# Fitting a nanobody to an RlpA-like barrel

The target is an RlpA-like double-psi beta-barrel domain-containing protein from the grass family, Poaceae. The site covers neighbouring beta strands and the loops around them.

Target sequence: MAKAKTAIVIVILALLQVSWATARKHGGGSGGTPAVMTVNGFEEGEEGGGAAACDGHFHSDDDLIVALSSQWYAGGKRCHKNIRITSVDTGRTVAAQVVDECDTHGGCKNNVVDSSRAVWKKLGLDTNVGVVHITWSDA

Starting nanobody: QVQLQESGGGLVQPGGSLRLSCAASGSIFRNLSFGWYRQAPGKQRELVAAITVRGKTAYADSVKGRFTISRDNAKNTVYLQMNSLKPEDTAVYYCTAIDITKGSFYWGQGTQVTVSS

Predicted starting complex, target first:
């Protein structure tokens, strides 16, 4: 009777420690702001906008670049700065340069990182899906 | 197509807890990635928690350690456990879903949470 009670307590504590360790593994992603990531074209003649707001130029979709929702674009304070983007589902990361505003007056929603197909490719994500949960931070 | 119905909002004192539920229908639940947004009066909507199809989670800094998002695939339901509530958590909370097979985004109607003494 006493050994059986002790064995149950030990097993319960081991199961709790395993659950705790699993939760701690996920806590390593705490360095980011949750967002929805969409796909954008940055080149001349593509649907979705004109020249990038930061510099008045078009950019290659093969560059690691993003447009940020107006609240995060911060009136251009983030222009040409890097952010780090992490896929919530896989934990893969990529650094990308802010070149544009995802204008919330022009149909962009709040809490969006609108990124080039190169960013999607680096994260191993399918651009045909076109919408995914990520986190981001200043890099 | 996907329909999201929130429940569990209400009035709670500072330091208290609430658990929000979001029942999802109209699509295969395992294809959905979920988020909880909140919108306080006069403020923009904020994504505070997300959970992927594999159950991976992310949280805004303002709620880390206090809020927990979870999913129950057997009940087609997503939860937001909110602990140590503060007056600044007062908002309408919206369940959202991304269907990862279609790339489509869906909103619930919202549930009010009020944190006041």
């Amino acid at each position: 009777m006493a050994k059986a009670k002790t064995a149950i307590v030990i097993v319960i504590l081991a199961l709790l420690q395993v659950s705790w360790a699993t939760a701690r593994k996920h806590g390593g992603g705490s360095g980011g702001t949750p967002a929805v990531m969409t796909v954008n074209g940055f080149e001349e003649g593509e649907e979705g906008g004109g020249a990038a707001a930061c510099d008045g130029h078009f950019h290659s979709d093969d560059d690691l670049i993003v447009a940020l929702s107006s609240q995060w674009y911060a009136g251009g304070k983030r222009c040409h700065k890097n952010i780090r983007i992490t896929s919530v589902d896989t934990g893969r990361t990529v650094a990308a340069q802010v070149v544009d505003e995802c204008d919330t007056h022009g149909g962009c929603k709040n809490n969006v990182v609108d990124s080039s197909r190169a960013v999607w490719k680096k994260l191993g994500l399918d651009t045909n899906v076109g919408v995914v949960h990520i986190t981001w931070s200043d890099a | 197509q996907v329909q999201l119905q929130e429940s569990g909002g209400g009035l709670v004192q500072p330091g208290g807890s609430l658990r929000l539920s979001c029942a999802a229908s109209g699509s295969i639940f395992r294809n959905l990635s979920f988020g909880w947004y909140r919108q306080a009066p006069g403020k923009q909507r904020e994504l505070v928690a997300a959970i992927t199809v594999r159950g991976k989670t992310a949280y805004a800094d303002s709620v880390k350690g206090r809020f927990t998002i979870s999913r129950d695939n057997a009940k087609n339901t997503v939860y937001l456990q909110m602990n140590s509530l503060k007056p600044e958590d007062t908002a309408v909370y919206y369940c959202t879903a991304i269907d990862i097979t279609k790339g489509s985004f869906y909103w619930g109607q919202g549930t009010q949470v009020t944190v006041s003494s």

Numbering runs sequentially along each chain, without an antibody scheme. On the target, one strand carries V132 through T135 and another P34 through V36, with V88, D89 and K109 through N111 in loops. The binder starts with S33, A50 and I98 around target H133, its CDR2 loop against target V88 and D89, and its framework against target P34, N110 and N111.

All structures and binding outcomes here come from computation, and none has been measured. Each design is made from, and compared with, the best so far, called the incumbent.

## Around the target's H133 strand

What does I98L, in the binder's CDR3, do to the starting design?

Prediction: The design comes out far behind. Leucine keeps isoleucine's packing against target V131, V132 and H133 and adds V36, while binder F105 reaches target K109. These contacts do not explain the loss.

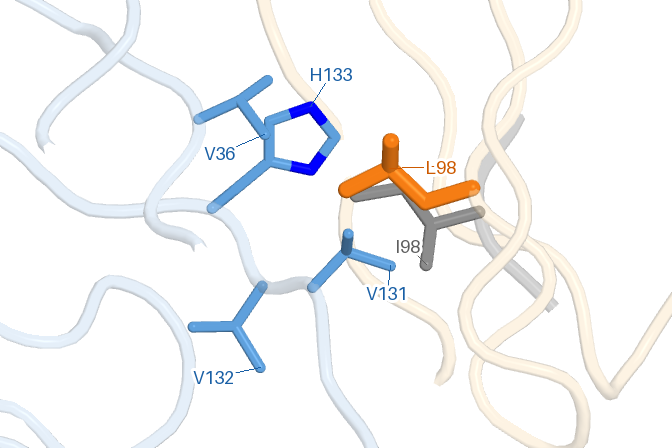
I98L beside target V36, V131, V132 and H133, with the old side chain gray, the new one orange and target residues blue. Throughout, dashed lines are the polar contacts of just the one model drawn; the discussion ignores those that don't recur across predictions.

How does G35N, in CDR1, fare?

Prediction: It falls far behind. The glycine only grazes target H133, and with asparagine the binder has no reliable placement. There may be little room for a side chain here.

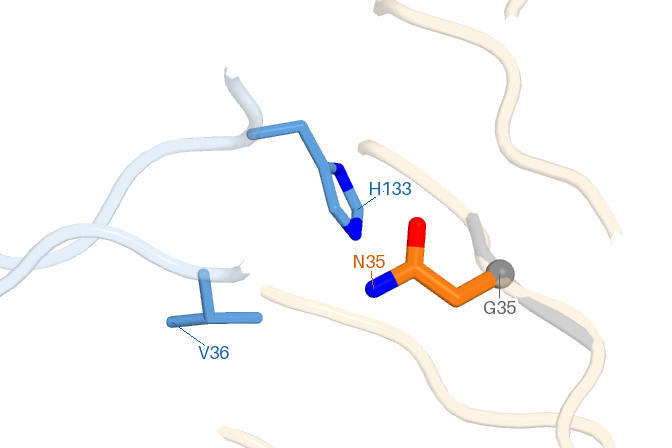
G35N laid onto the earlier pose, near target V36 and H133.

What about F34N+T57L, spanning CDR1 and CDR2?

Prediction: This pair also comes out far behind, with an uncertain pose. Originally, binder F34 brushes target H133, and binder T57 brushes target H26 and V88. Position 34 usually faces a nanobody's core, so a polar replacement may disturb the fold, though neither change is tested alone.

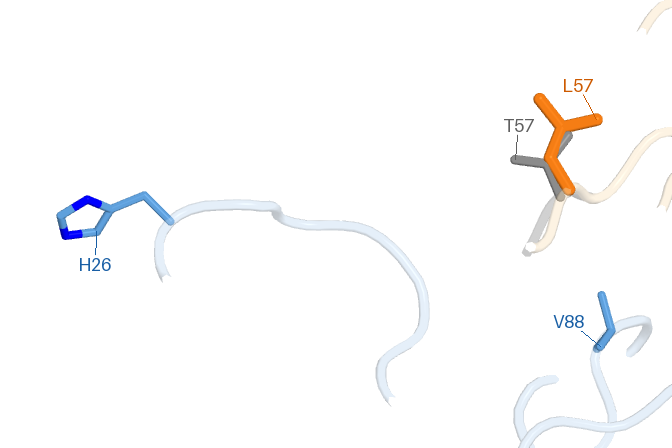
T57L near target H26 and V88.

Where does T52Y+R54N+I98F land?

Prediction: Far behind the incumbent. Binder T52 and R54 start with a hydrogen bond and a salt bridge, respectively, to target D89, while I98 lies along the target's H133 strand. The new design has no dependable pose; added bulk and altered polar groups are both possible causes.

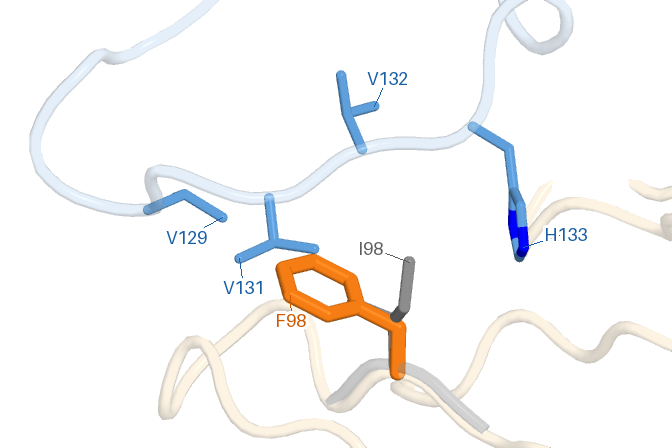
I98F laid onto the earlier pose, by target V129, V131, V132 and H133.

How does F34S+G35Y+I98T compare?

Prediction: It comes out far behind, and its placement is unclear. All three positions start near target H133. Serine and threonine remove hydrophobic bulk while tyrosine puts a ring where there was no side chain, and any of them could be responsible.

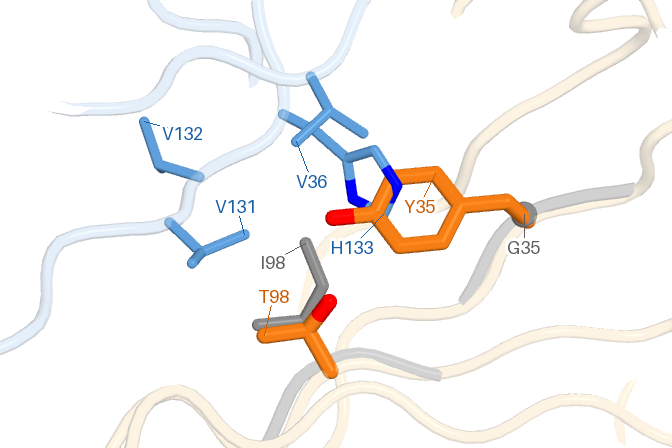
I98T and G35Y on the earlier pose, with target V36, V131, V132 and H133.

What happens with I98H alone?

Prediction: The design ends up far behind, without a trustworthy pose. Isoleucine's neighbours include target V131 and V132, a nonpolar patch that probably suits a polar ring poorly.

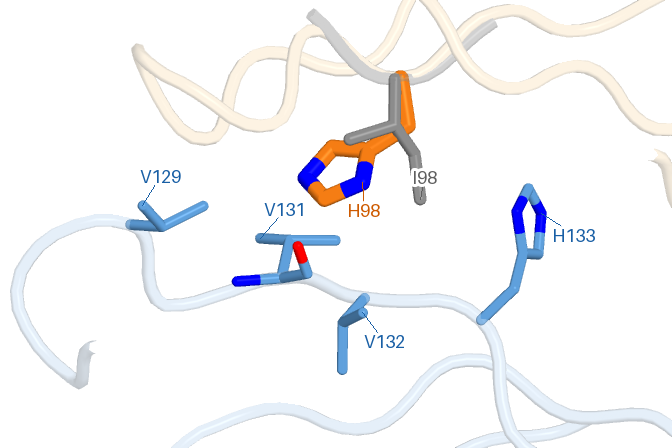
I98H on the earlier pose, beside target V129, V131, V132 and H133.

## The loops at the rim

What follows from S104G, further along CDR3?

Prediction: This design comes out ahead and becomes the incumbent. Neither serine nor glycine makes a lasting target contact, but the neighbouring binder F105 now rests against target V36. Glycine allows backbone angles that other residues resist, which may let the loop settle differently.

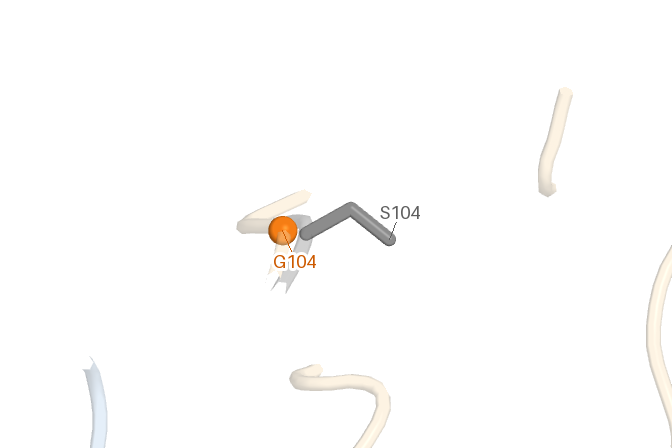
S104G, with no target residue close enough to be drawn.

With G104 carried forward, how does S33D+D99V+I100L do?

Prediction: It comes out behind. Binder S33 hydrogen-bonds to target H133, whereas aspartate hardly reaches it. In CDR3, position 99 loses its faint contact with target V129, and position 100 keeps one. The missing hydrogen bond is a plausible cost, but it is not isolated.

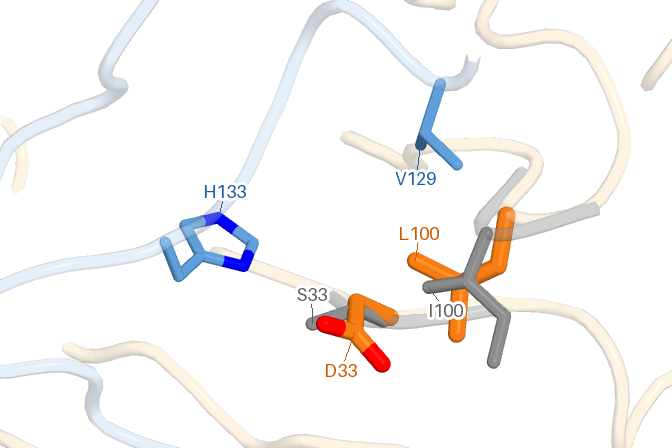
S33D and I100L with target V129 and H133.

What is the effect of R54Y+G103M?

Prediction: The pair falls far behind, and no clear pose emerges. Tyrosine removes the charge that binder R54 offers target D89, and methionine adds bulk where a CDR3 glycine skims target V129. Either could matter.

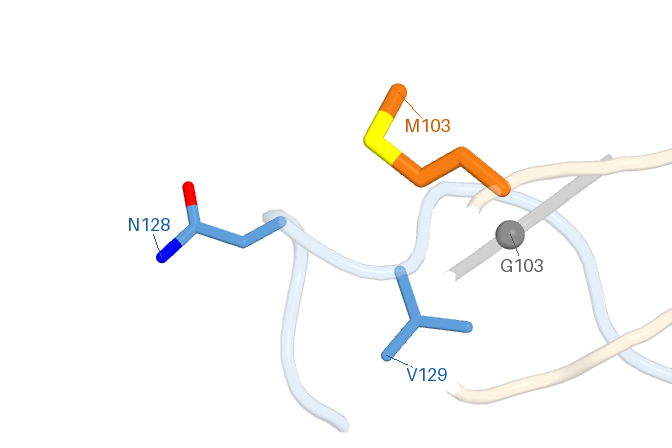
G103M on the earlier pose, near target N128 and V129.

And R54S+D99N?

Prediction: It too comes out far behind. Serine hydrogen-bonds to target D89 in place of arginine's salt bridge and packing. Binder K56 leaves target V88 and bonds to the backbone of D89, while position 99 still just brushes target V129. The new hydrogen bonds may not repay the lost packing, though D99N could contribute.

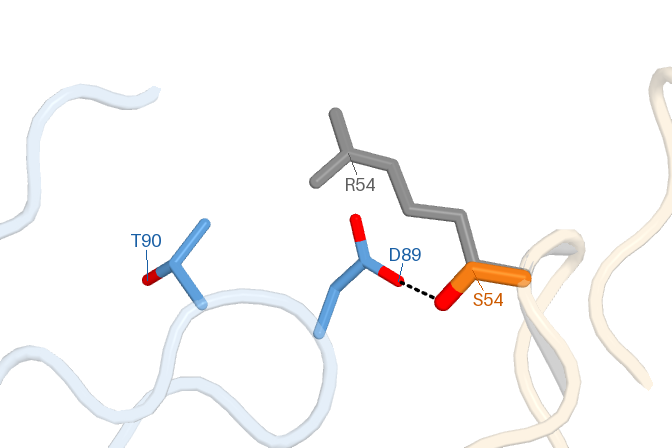
R54S beside target D89 and T90.

## Across the nanobody's sheet

How does A58V+Y59D+F105L turn out?

Prediction: Far behind, with no settled pose. In the incumbent, binder A58 meets target V88, binder Y59 lightly touches target G32 and P34, and binder F105 covers target V36. The design reshapes nonpolar contacts and introduces a charge at once, so the cause stays open.

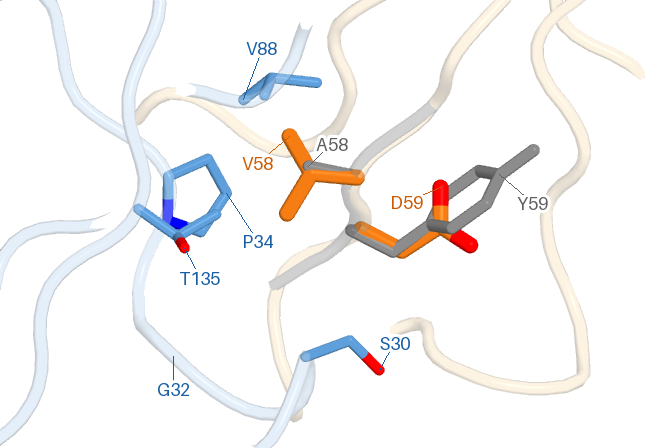
A58V and Y59D on the earlier pose, among target S30, G32, P34, V88 and T135.

What does G35N do now that G104 is present?

Prediction: Once more it comes out far behind. Glycine's slight contact with target H133 again gives way to an unreliable pose, consistent with a cramped position.

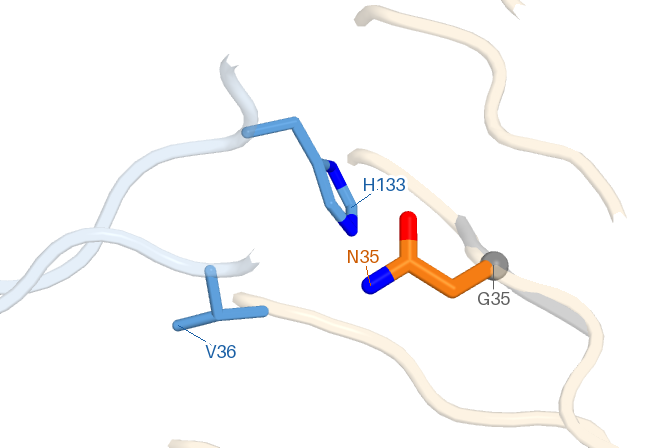
G35N overlaid on the earlier pose, with target V36 and H133.

Where does A50F+V53I, in CDR2, stand?

Prediction: It comes out ahead, and both replacements are kept. Alanine meets only target H133, whereas phenylalanine spreads across P34, V88, H133, I134 and T135. Position 53 remains at the edge of target D89. A ring filling this largely nonpolar surface is the likelier explanation, although the two replacements are never separated.

Elsewhere, binder R45 gains a backbone hydrogen bond to target N110. Binder Y37 leaves target N111, binder T52 leaves target V88, and binder R54 loses its salt bridge while still lying against target D89. That bridge therefore seems dispensable here.

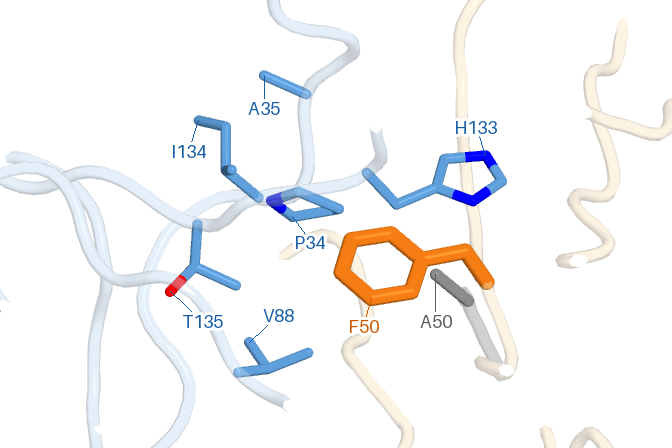
A50F among target P34, A35, V88, H133, I134 and T135.

What does G35T+Y59N do to this incumbent?

Prediction: The design drops far behind. Threonine gains a hydrogen bond to target H133, but binder F50 loses target T135, and binder Q44 lets go of target N110. Position 59 keeps only a glancing contact with target P34. A side chain at 35 may displace its neighbours even while making a bond, though Y59N may share the blame.

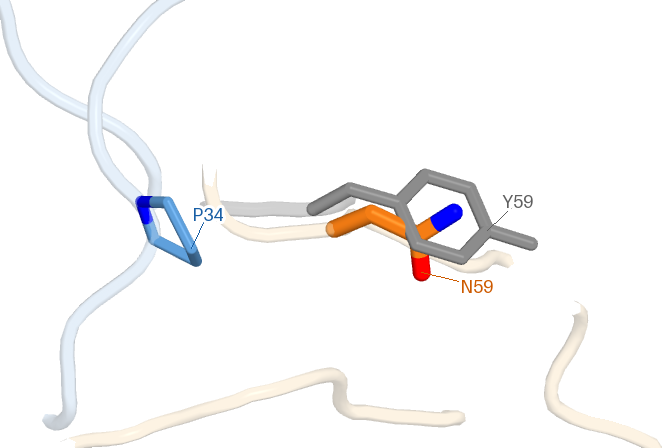
Y59N near target P34.

How about F34L+G35L+R54E?

Prediction: It comes out far behind and cannot be placed with confidence. Binder F34 and G35 have only marginal contact with target H133, and leucine at 35 may crowd that spot. Glutamate at 54 would also bring a negative charge toward target D89, where arginine had packed.

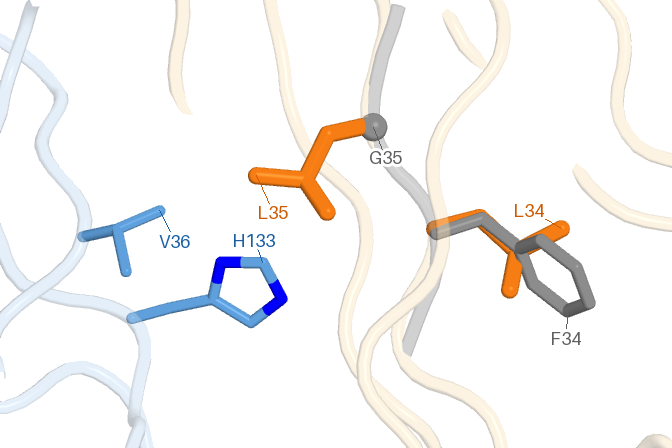
G35L and F34L on the earlier pose, near target V36 and H133.

## CDR3 and its neighbours

What comes of S33E+I98L+I100Q?

Prediction: It comes out about level, so the incumbent stays. Binder E33 packs against target H133 and hydrogen-bonds to its side chain and backbone, but sits near the like-charged target D89. Binder L98 keeps the contacts isoleucine now has with target V36, V131, V132 and H133. Binder Q100 bonds to the backbone of target V131, where isoleucine merely brushed V129.

Binder F105 and W107 also reach target K109, and binder Y37 regains target N111, while Q44 loses its packing against target N110. Charge repulsion may offset the gains.

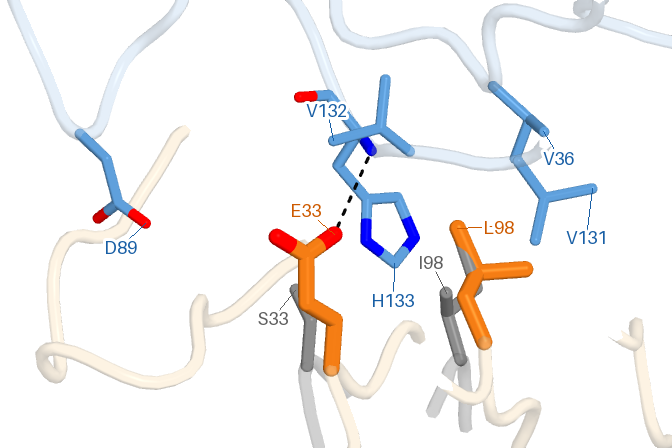
I98L and S33E with target V36, D89, V131, V132 and H133.

How does I98L+I100Q+F105E compare?

Prediction: This design comes out ahead and takes over as incumbent. Binder L98 again preserves the packing, and Q100 again bonds to the backbone of target V131. At position 105, phenylalanine's contact with target V36 gives way to a salt bridge between glutamate and target K109. Binder Y37 regains target N111, while binder Q44 loses a hydrogen bond to target N110.

The previous design shares L98 and Q100, so the difference lies in keeping S33, adding E105, or both. I98L alone fell far behind on the starting design, which suggests that its effect depends on its surroundings.

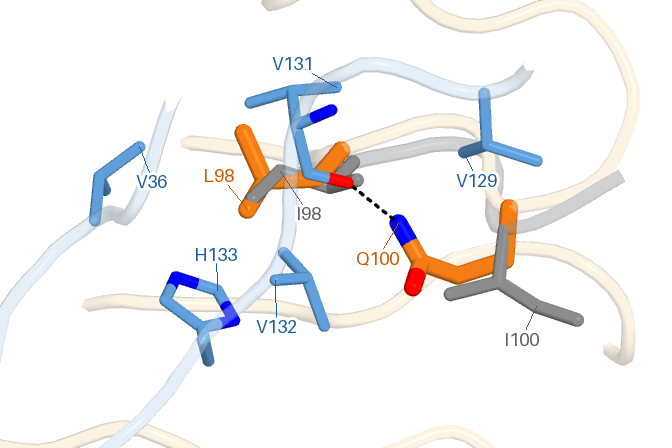
I98L and I100Q beside target V36, V129, V131, V132 and H133.

## The whole interface

The best design carries A50F+V53I+I98L+I100Q+S104G+F105E. It comes out far ahead of the start in the prediction, with a confidently modelled interface.

Final sequence: QVQLQESGGGLVQPGGSLRLSCAASGSIFRNLSFGWYRQAPGKQRELVAFITIRGKTAYADSVKGRFTISRDNAKNTVYLQMNSLKPEDTAVYYCTALDQTKGGEYWGQGTQVTVSS

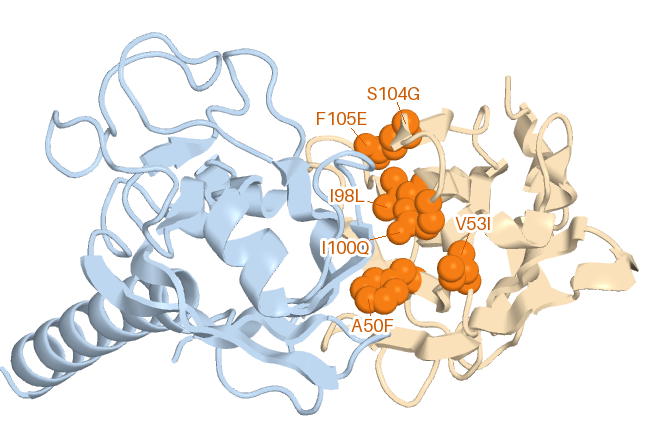
The final complex, with the target pale blue, the binder pale orange and side chains that differ from the start as orange spheres.

The predictions favor a binder that surrounds target H133 with serine at 33 for a hydrogen bond, an aromatic ring at 50, and an aliphatic side chain at 98. In CDR3 they favor glycine at 104, the only gain shown in isolation, and a combination with glutamine at 100 bonding to the target backbone and glutamate at 105 facing target K109. Binder T52, R54 and K56 hold the target's V88 and D89 loop, while framework Y37, Q44, R45 and L47 cover target N110, N111 and P34.

They also favor keeping binder G35 and F34, since every design that replaces either falls far behind, although F34 never changes alone. Histidine at 98 is best avoided, as are, on less direct evidence, replacing R54 and placing acidic side chains near target D89.